Side-chain changes in a minibinder against a Xanthomonas toxin-activating lysine-acyltransferase

Target sequence, possibly a single domain of the enzyme: MILQASPDYASFSEKLGAIFDVCSRVKAYRGISLLNLRVWLVPAIELNQVVIFYDVTGAATAYFAWAYLNEQESLRFVQDSGAPLSHHQRLEGEQFWITDLVATTGAFPLVKQYIRNVLMREVETVRYKKRRAHRFVCLKAEIEG

Starting binder, 81 residues: MSNEEVEKLIEFVEKLERSVIEVYQKVLQKFREAMEALAENGGNKEEKEEVRKEFRKGRKPIRKVLKALYEILRALEALLQ

This is the structural model for those sequences.
């Protein structure tokens, strides 16, 4: 299986639809509310801060969202990753964070490969939260590189 | 000022917000192109850091405008009944 990252010029509706499709296939995310989708994902989509992965059939199989957080927002995010980030907060600082990562079965190792081989050409350090979520299961771990 | 007038101002500010977001998308694209060029041409650590610095400089005024528009939207929304 070959993961293909979405082009930057995909429409808002195309990106939202793909993310919805991924979330609907992942057990931990099937119950995501429209409010959660709006407050957590829409700013990231609008800022072009999402990467969506497709298999060879064209089906969306994974995505991650990212943001540049300052130290204060980073501390808040570690303490409460459920708190939404507005447009300006996602541009605030110098720390690159993966704020959300959702993958269908088999896609996660390929997303990790993309992060190490493609993303980290432009980003020196990638941070993400490593925890077990109660309401939304997010796969998160700290990466320094 | 009527709710209809307030709602029209909200729509106008939201249109400005989308336009500012489009400017950010161009800044991000320029950053990605510069980093790709350095990767293709064997750019060193100092060259990559200079590109990252330019990206941070380009983001800063955009963040300030988005914050101002956010505060204006909250103020307008508070005028609705």
């Amino acid at each position: 299986m070959i993961l293909q990252a979405s082009p930057d010029y995909a429409s808002f509706s195309e990106k939202l639809g793909a993310i919805f499709d991924v979330c609907s296939r992942v057990k931990a995310y099937r119950g995501i509310s429209l409010l959660n989708l709006r407050v957590w994902l829409v700013p990231a989509i609008e800022l072009n801060q999402v990467v969506i992965f497709y298999d060879v059939t064209g089906a969306a199989t994974a995505y991650f969202a990212w943001a540049y957080l300052n130290e204060q927002e980073s501390l808040r995010f570690v303490q409460d990753s459920g708190a939404p980030l507005s447009h300006h907060q996602r541009l605030e600082g110098e720390q690159f964070w993966i704020t959300d990562l959702v993958a269908t079965t088999g896609a996660f190792p390929l997303v990790k490969q993309y992060i190490r081989n493609v993303l980290m050409r432009e980003v020196e350090t990638v941070r993400y939260k490593k925890r077990r979520a109660h309401r939304f299961v997010c796969l998160k771990a700290e990466i320094e590189g | 000022m009527s709710n209809e007038e307030v709602e029209k101002l909200i729509e106008f500010v939201e249109k400005l917000e989308r336009s500012v977001i489009e400017v950010y998308q161009k800044v991000l694209q320029k950053f990605r192109e510069a980093m790709e060029a350095l990767a293709e041409n064997g750019g060193n650590k100092e060259e990559k850091e200079e590109v990252r610095k330019e990206f941070r400089k380009g983001r800063k005024p955009i963040r300030k405008v988005l914050k101002a528009l956010y505060e204006i939207l909250r103020a307008l929304e508070a005028l609705l009944q």

The binder met the target with two helices. On its first helix, I21, Y24 and L28 lay against a target patch comprising E46, L47, N48, W66, H87 and L91, while R32 paired with the target's D8 and E122. Its second helix ran past the target's E122, the strand residue Y68, and the helix and loops from S86 to E94.

All structures and outcomes here were computed rather than measured, so any statement about binding is a prediction. Each variant was compared with the parent sequence, meaning the best design up to that point. Position numbers in the changes refer to the binder.

1. Changing L to F at position 28, R to Y at 32 and R to G at 59 made little difference to the calculation. F28 kept the target's N48 but lost W66, Y32 traded salt bridges for packing on the target's Y9, and G59 made no steady contact. The binder shifted, and its R18 and R52 formed salt bridges to the target's E46 and E122, which may have offset the losses.

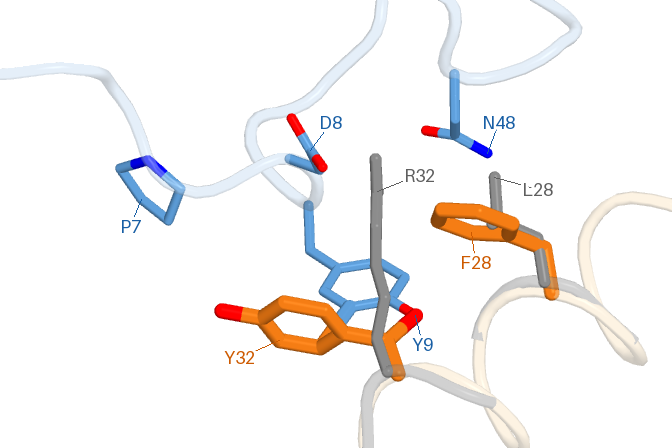
R to Y at 32 and L to F at 28 near target P7, D8, Y9 and N48, with the old binder laid onto the new pose (old side chains gray, new orange, target residues blue). Only one of the repeated predictions is pictured each time, with dashes for its possible hydrogen bonds; some don't hold up in repeat predictions, and the text doesn't count them.

2. A variant with Y to K at position 24, L to F at 28 and Y to I at 70 was strongly disfavored. It could not be placed reliably on the target. Y24 had covered the target's L47 and L91, a nonpolar surface likely to suit lysine poorly, and Y70 had rested on the target's S86 and H88. Either loss could have contributed.

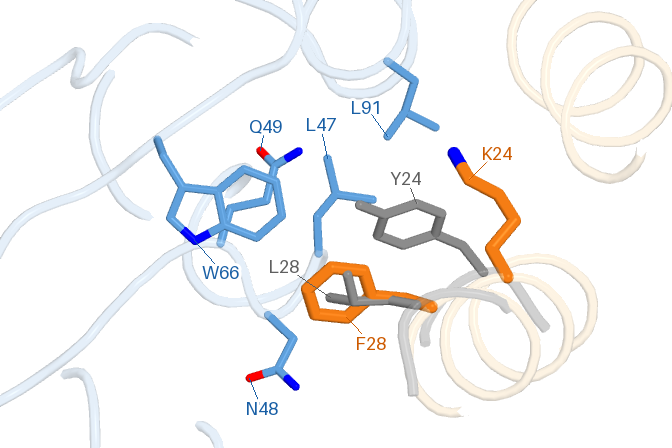
Y to K at 24 and L to F at 28, laid onto the parent's pose near target L47, N48, Q49, W66 and L91.

3. E to A at position 50 was neither favored nor disfavored. Neither side chain on this second-helix site held a steady target contact. Elsewhere, the binder's R32 lost its salt bridge to the target's E122 at no evident cost.

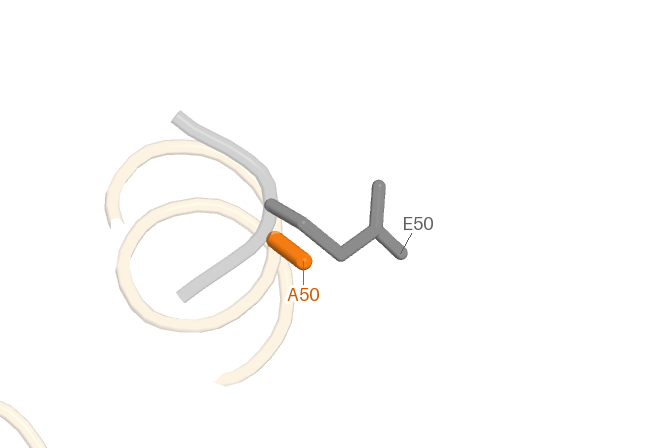
E to A at 50, with no target residue close enough to be drawn.

4. Together, L to E at position 28, L to M at 66 and K to S at 67 came out about level with the parent sequence. E28 hydrogen-bonded to the target's N48 but left W66. The longer M66 reached the target's H87 and L91 as well as H88, which S67 also touched. Against these gains, the binder's I21 and F31 lost some packing, and its E36 approached the like-charged target D8.

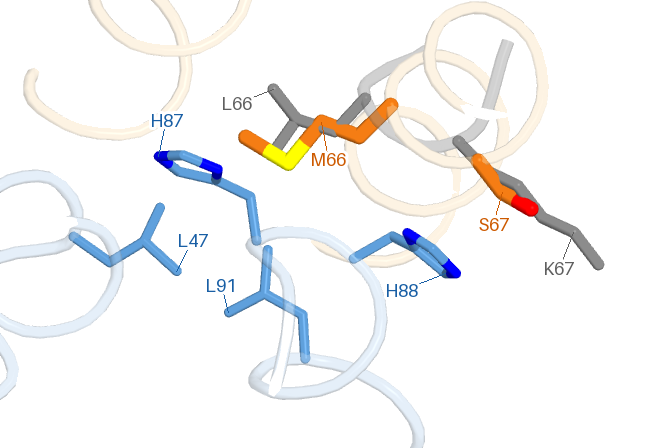
L to M at 66 and K to S at 67 beside target L47, H87, H88 and L91.

5. With R to N at position 32, R to H at 52 and K to T at 67, the variant was heavily disfavored by the calculation. No dependable binding arrangement emerged. The arginines had reached the target's D8 and E122, and the lysine had lain on its H88. Removing so much length and positive charge beside an acidic surface was a plausible cause.

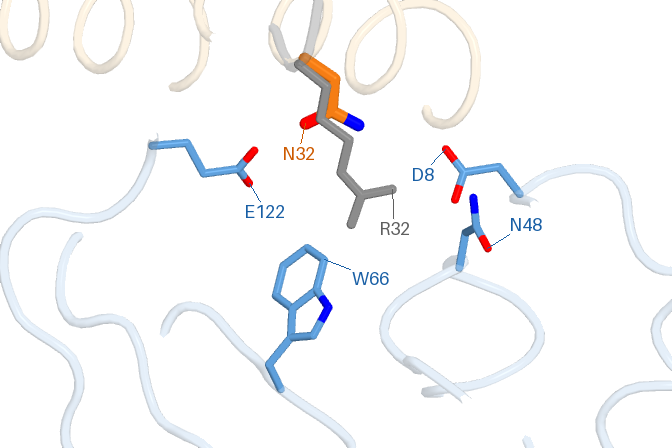
R to N at 32, laid onto the parent's pose near target D8, N48, W66 and E122.

6. The calculation disfavored R to H at position 59. Arginine had packed on the target's Y68 and hydrogen-bonded to the backbone of G93, whereas histidine touched only L91, and the binder shifted. Lost reach may explain this, although glycine had been tolerated here in variant 1, where other changes could have compensated.

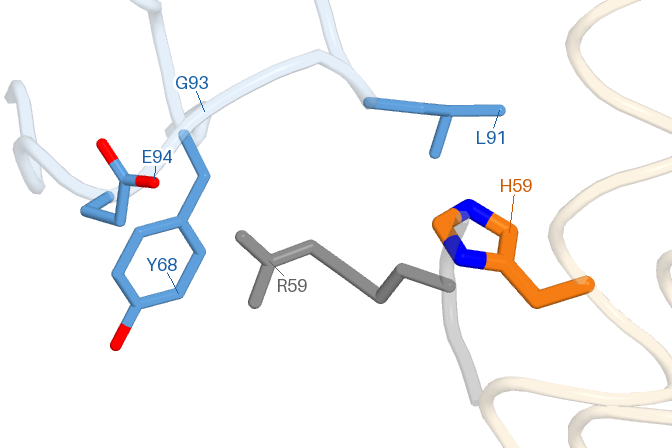
R to H at 59 among target Y68, L91, G93 and E94.

7. Combining Y to L at position 24, F to N at 31 and L to A at 66 was strongly disfavored. The model found no convincing placement. These changes shrank side chains that had covered the target's L47 and L91, E122, and H88, respectively, so thinner packing across both binder helices probably mattered.

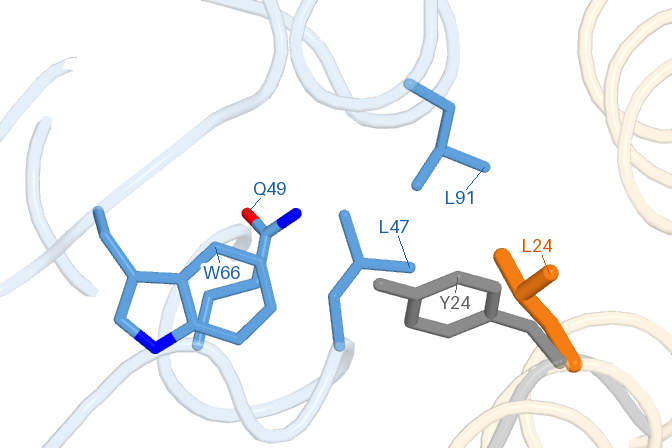
Y to L at 24, laid onto the parent's pose near target L47, Q49, W66 and L91.

8. R to A at position 63 was strongly favored by the calculation, and this variant became the parent sequence. Alanine gave up arginine's salt bridge to the target's E92 and its contact with H88, but still packed on L91 and E92. The binder's R59 gained a hydrogen bond to the backbone of target L91. A small side chain may have let the second helix seat better, outweighing a salt bridge, which often contributes little when exposed to water.

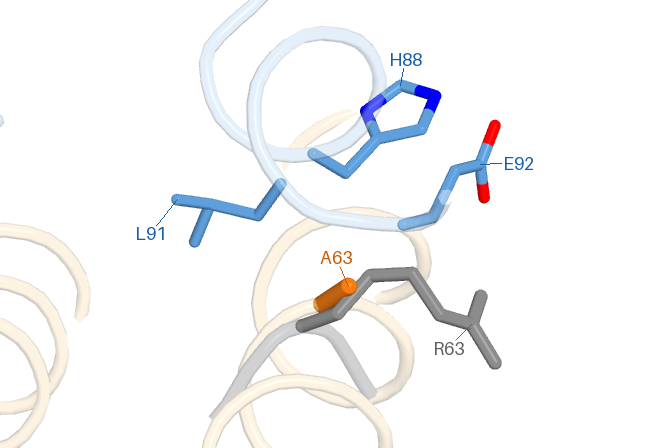
R to A at 63 facing target H88, L91 and E92.

9. The set of R to T at position 32, L to G at 66 and K to N at 67 was sharply disfavored. Its position on the target was left uncertain. In the parent, R32 had paired with the target's D8, L66 had covered H87 and H88, and K67 had touched H88. Glycine offers no side chain for packing and tends to destabilize helices, though its share of the loss was not isolated.

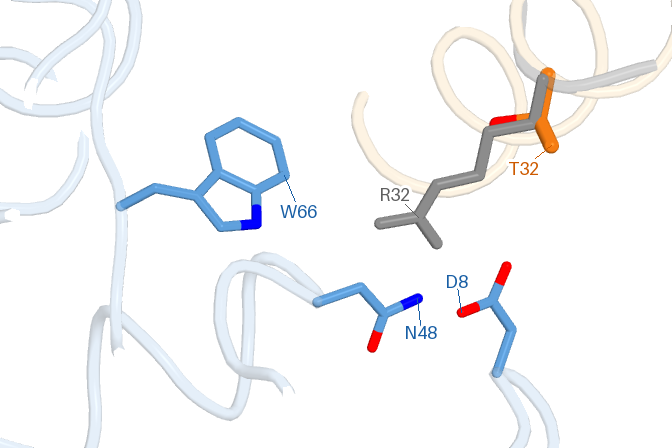
R to T at 32, laid onto the parent's pose near target D8, N48 and W66.

10. Changing R to S at position 52 was disfavored. Arginine had hydrogen-bonded to the backbone of the target's E122, while serine made no lasting contact. This acidic stretch, which also includes E124, appeared to suit a long, positively charged donor.

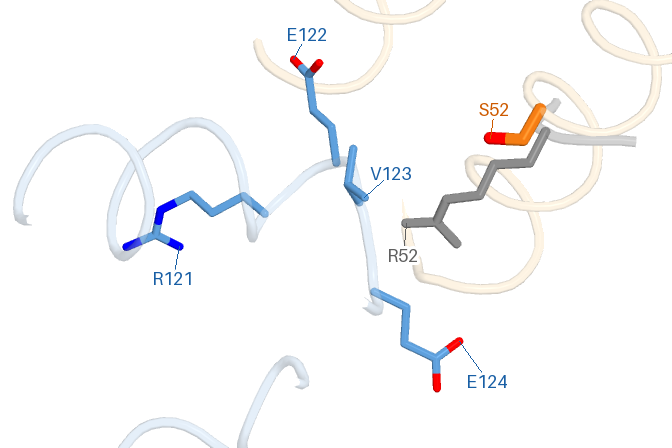
R to S at 52 near target R121, E122, V123 and E124.

11. L to Q at position 28 was favored by the calculation and was carried forward. Leucine had packed on the target's N48 and W66, and glutamine instead hydrogen-bonded to the backbone of N48. An amide can satisfy a backbone polar group as leucine cannot. The glutamate in variant 4 had also bonded to N48, but it carried a charge and came with other changes.

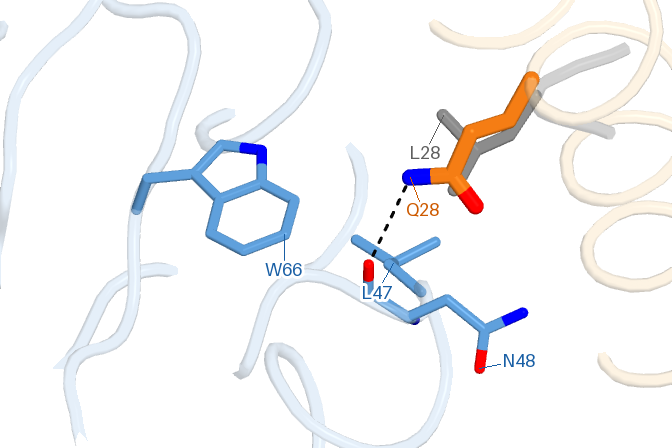
L to Q at 28 beside target L47, N48 and W66.

12. The calculation disfavored the combination of Y to I at position 24, L to V at 66 and K to Q at 67. I24 kept the target's L91 but no longer reached L47, while V66 and Q67 retained their histidine partners. The binder's Q28 swapped its backbone bond to target N48 for contacts with Q49 and W66, and its Y70 left target S86. Reduced coverage at 24 was one possible cause.

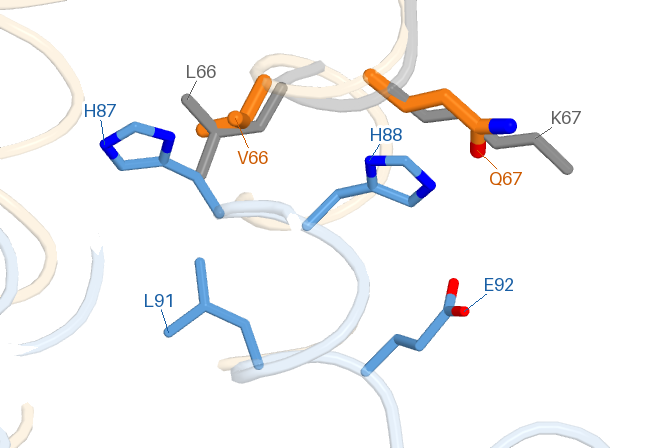
L to V at 66 and K to Q at 67 near target H87, H88, L91 and E92.

13. A variant carrying E to Q at position 17, R to K at 32 and R to Y at 56 was favored, and it became the parent sequence. Residue 17 only grazed the target's H87 in either form. R32 had by now been just brushing the target's E122, whereas K32 formed a salt bridge with D8. Y56 extended the packing on target E94 to G93, where the lack of a side chain can let a ring lie close. No single change could be credited.

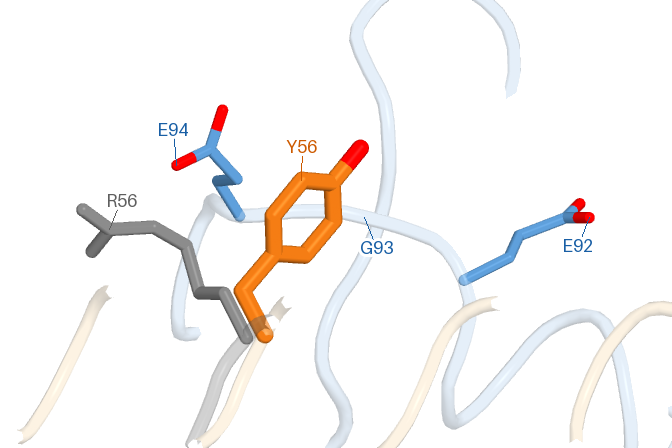
R to Y at 56 against target E92, G93 and E94.

14. For M to V at position 35, the calculation showed no clear preference. Valine kept methionine's contact with the target's E122 and added R121, and the binder's F31 regained E122. The added contacts brought no predicted benefit, so the parent was retained.

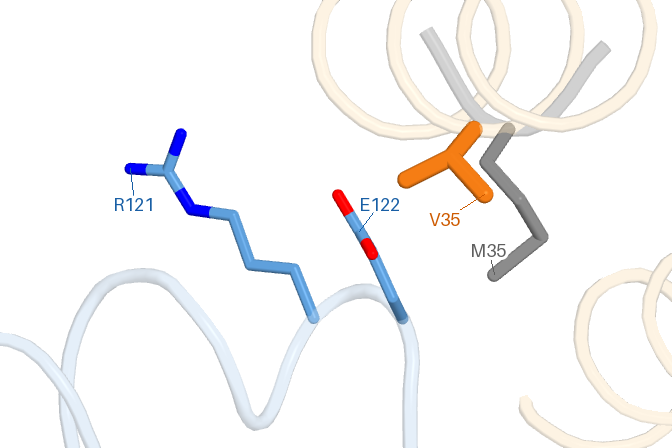
M to V at 35 beside target R121 and E122.

15. L to A at position 66 was disfavored by the calculation. Leucine had spanned the target's H87 and H88, but alanine reached only H88, and the binder's R59 stopped packing on target L91. The histidines seemed to need a larger nonpolar partner, consistent with methionine being tolerated in variant 4.

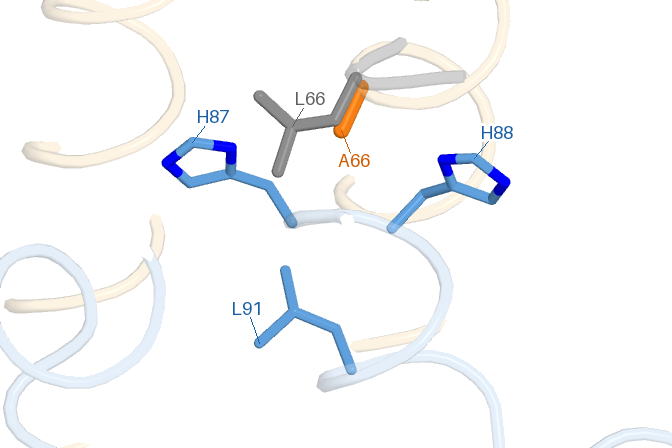
L to A at 66 near target H87, H88 and L91.

16. Taken together, Y to H at position 24, Q to R at 25 and F to L at 55 were disfavored. H24 kept the target's L91 but lost L47, and L55 lost the packing that phenylalanine had made on target Y68. R25 preserved glutamine's contacts with the target's E46 and N48. This pointed toward the smaller side chains at 24 and 55, without distinguishing them.

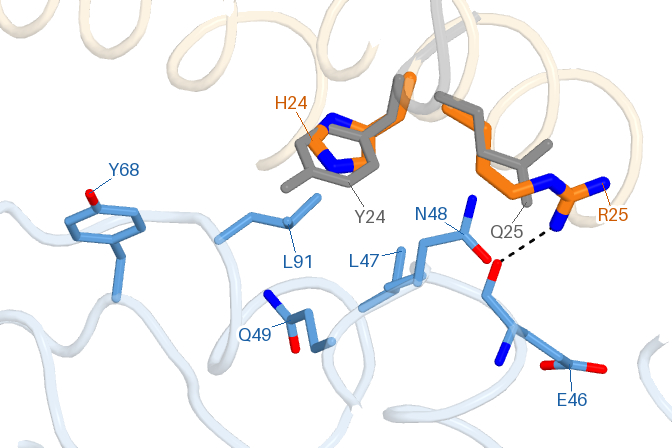
Y to H at 24 and Q to R at 25 near target E46, L47, N48, Q49, Y68 and L91.

17. Q to R at position 25, made alone, left the calculated outcome essentially unchanged. Arginine kept the hydrogen bond to the backbone of the target's E46 but dropped the packing on N48. Either donor apparently served, which strengthened the suspicion that positions 24 or 55 had caused the previous loss.

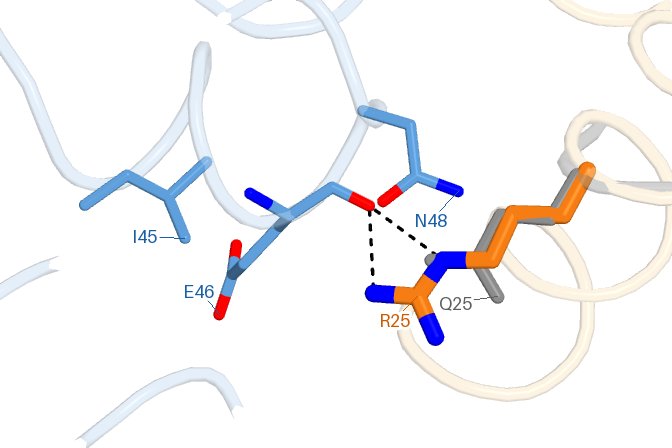
Q to R at 25 beside target I45, E46 and N48.

The best design was variant 13, which carried Q17, Q28, K32, Y56 and A63. The calculation strongly favored it over the start and modelled its interface with confidence.

Final binder: MSNEEVEKLIEFVEKLQRSVIEVYQKVQQKFKEAMEALAENGGNKEEKEEVRKEFYKGRKPIAKVLKALYEILRALEALLQ

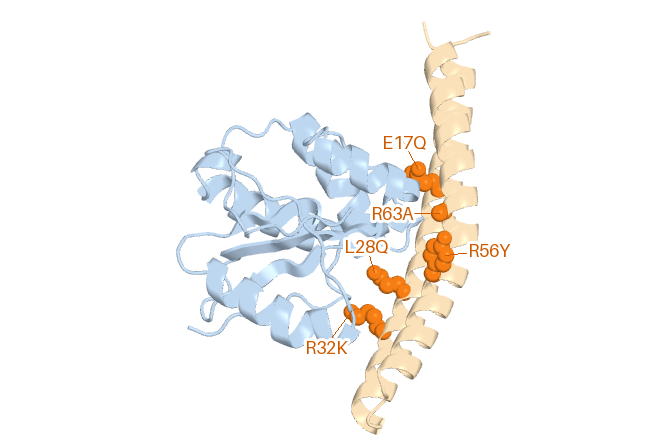
The final complex, with the target pale blue, the binder pale orange and the side chains that differ from the start as orange spheres.

The predictions favored a binder that covered the target's L47, H87, H88 and L91 with substantial nonpolar or aromatic side chains, supplied by I21, Y24, L66 and Y70, and set F55 against the target's Y68. The evidence was most direct for leucine at 66, since positions 24, 55 and 70 were changed only in combinations and 21 was never varied. Position 63, facing the target's L91 and E92, did much better with alanine than with arginine.

Around this packing, the predictions favored side chains able to hydrogen-bond to the target's backbone: glutamine or arginine at 25 for E46, glutamine at 28 for L47 and N48, arginine at 52 for E122, and arginine at 59 for L91 and G93. Lysine at 32 by the target's D8 and tyrosine at 56 on its G93 and E94 were supported only jointly with Q17. By these predictions, the things to avoid were arginine at 63, serine at 52, histidine at 59, alanine at 66 and, less certainly, replacing the tyrosine at 24.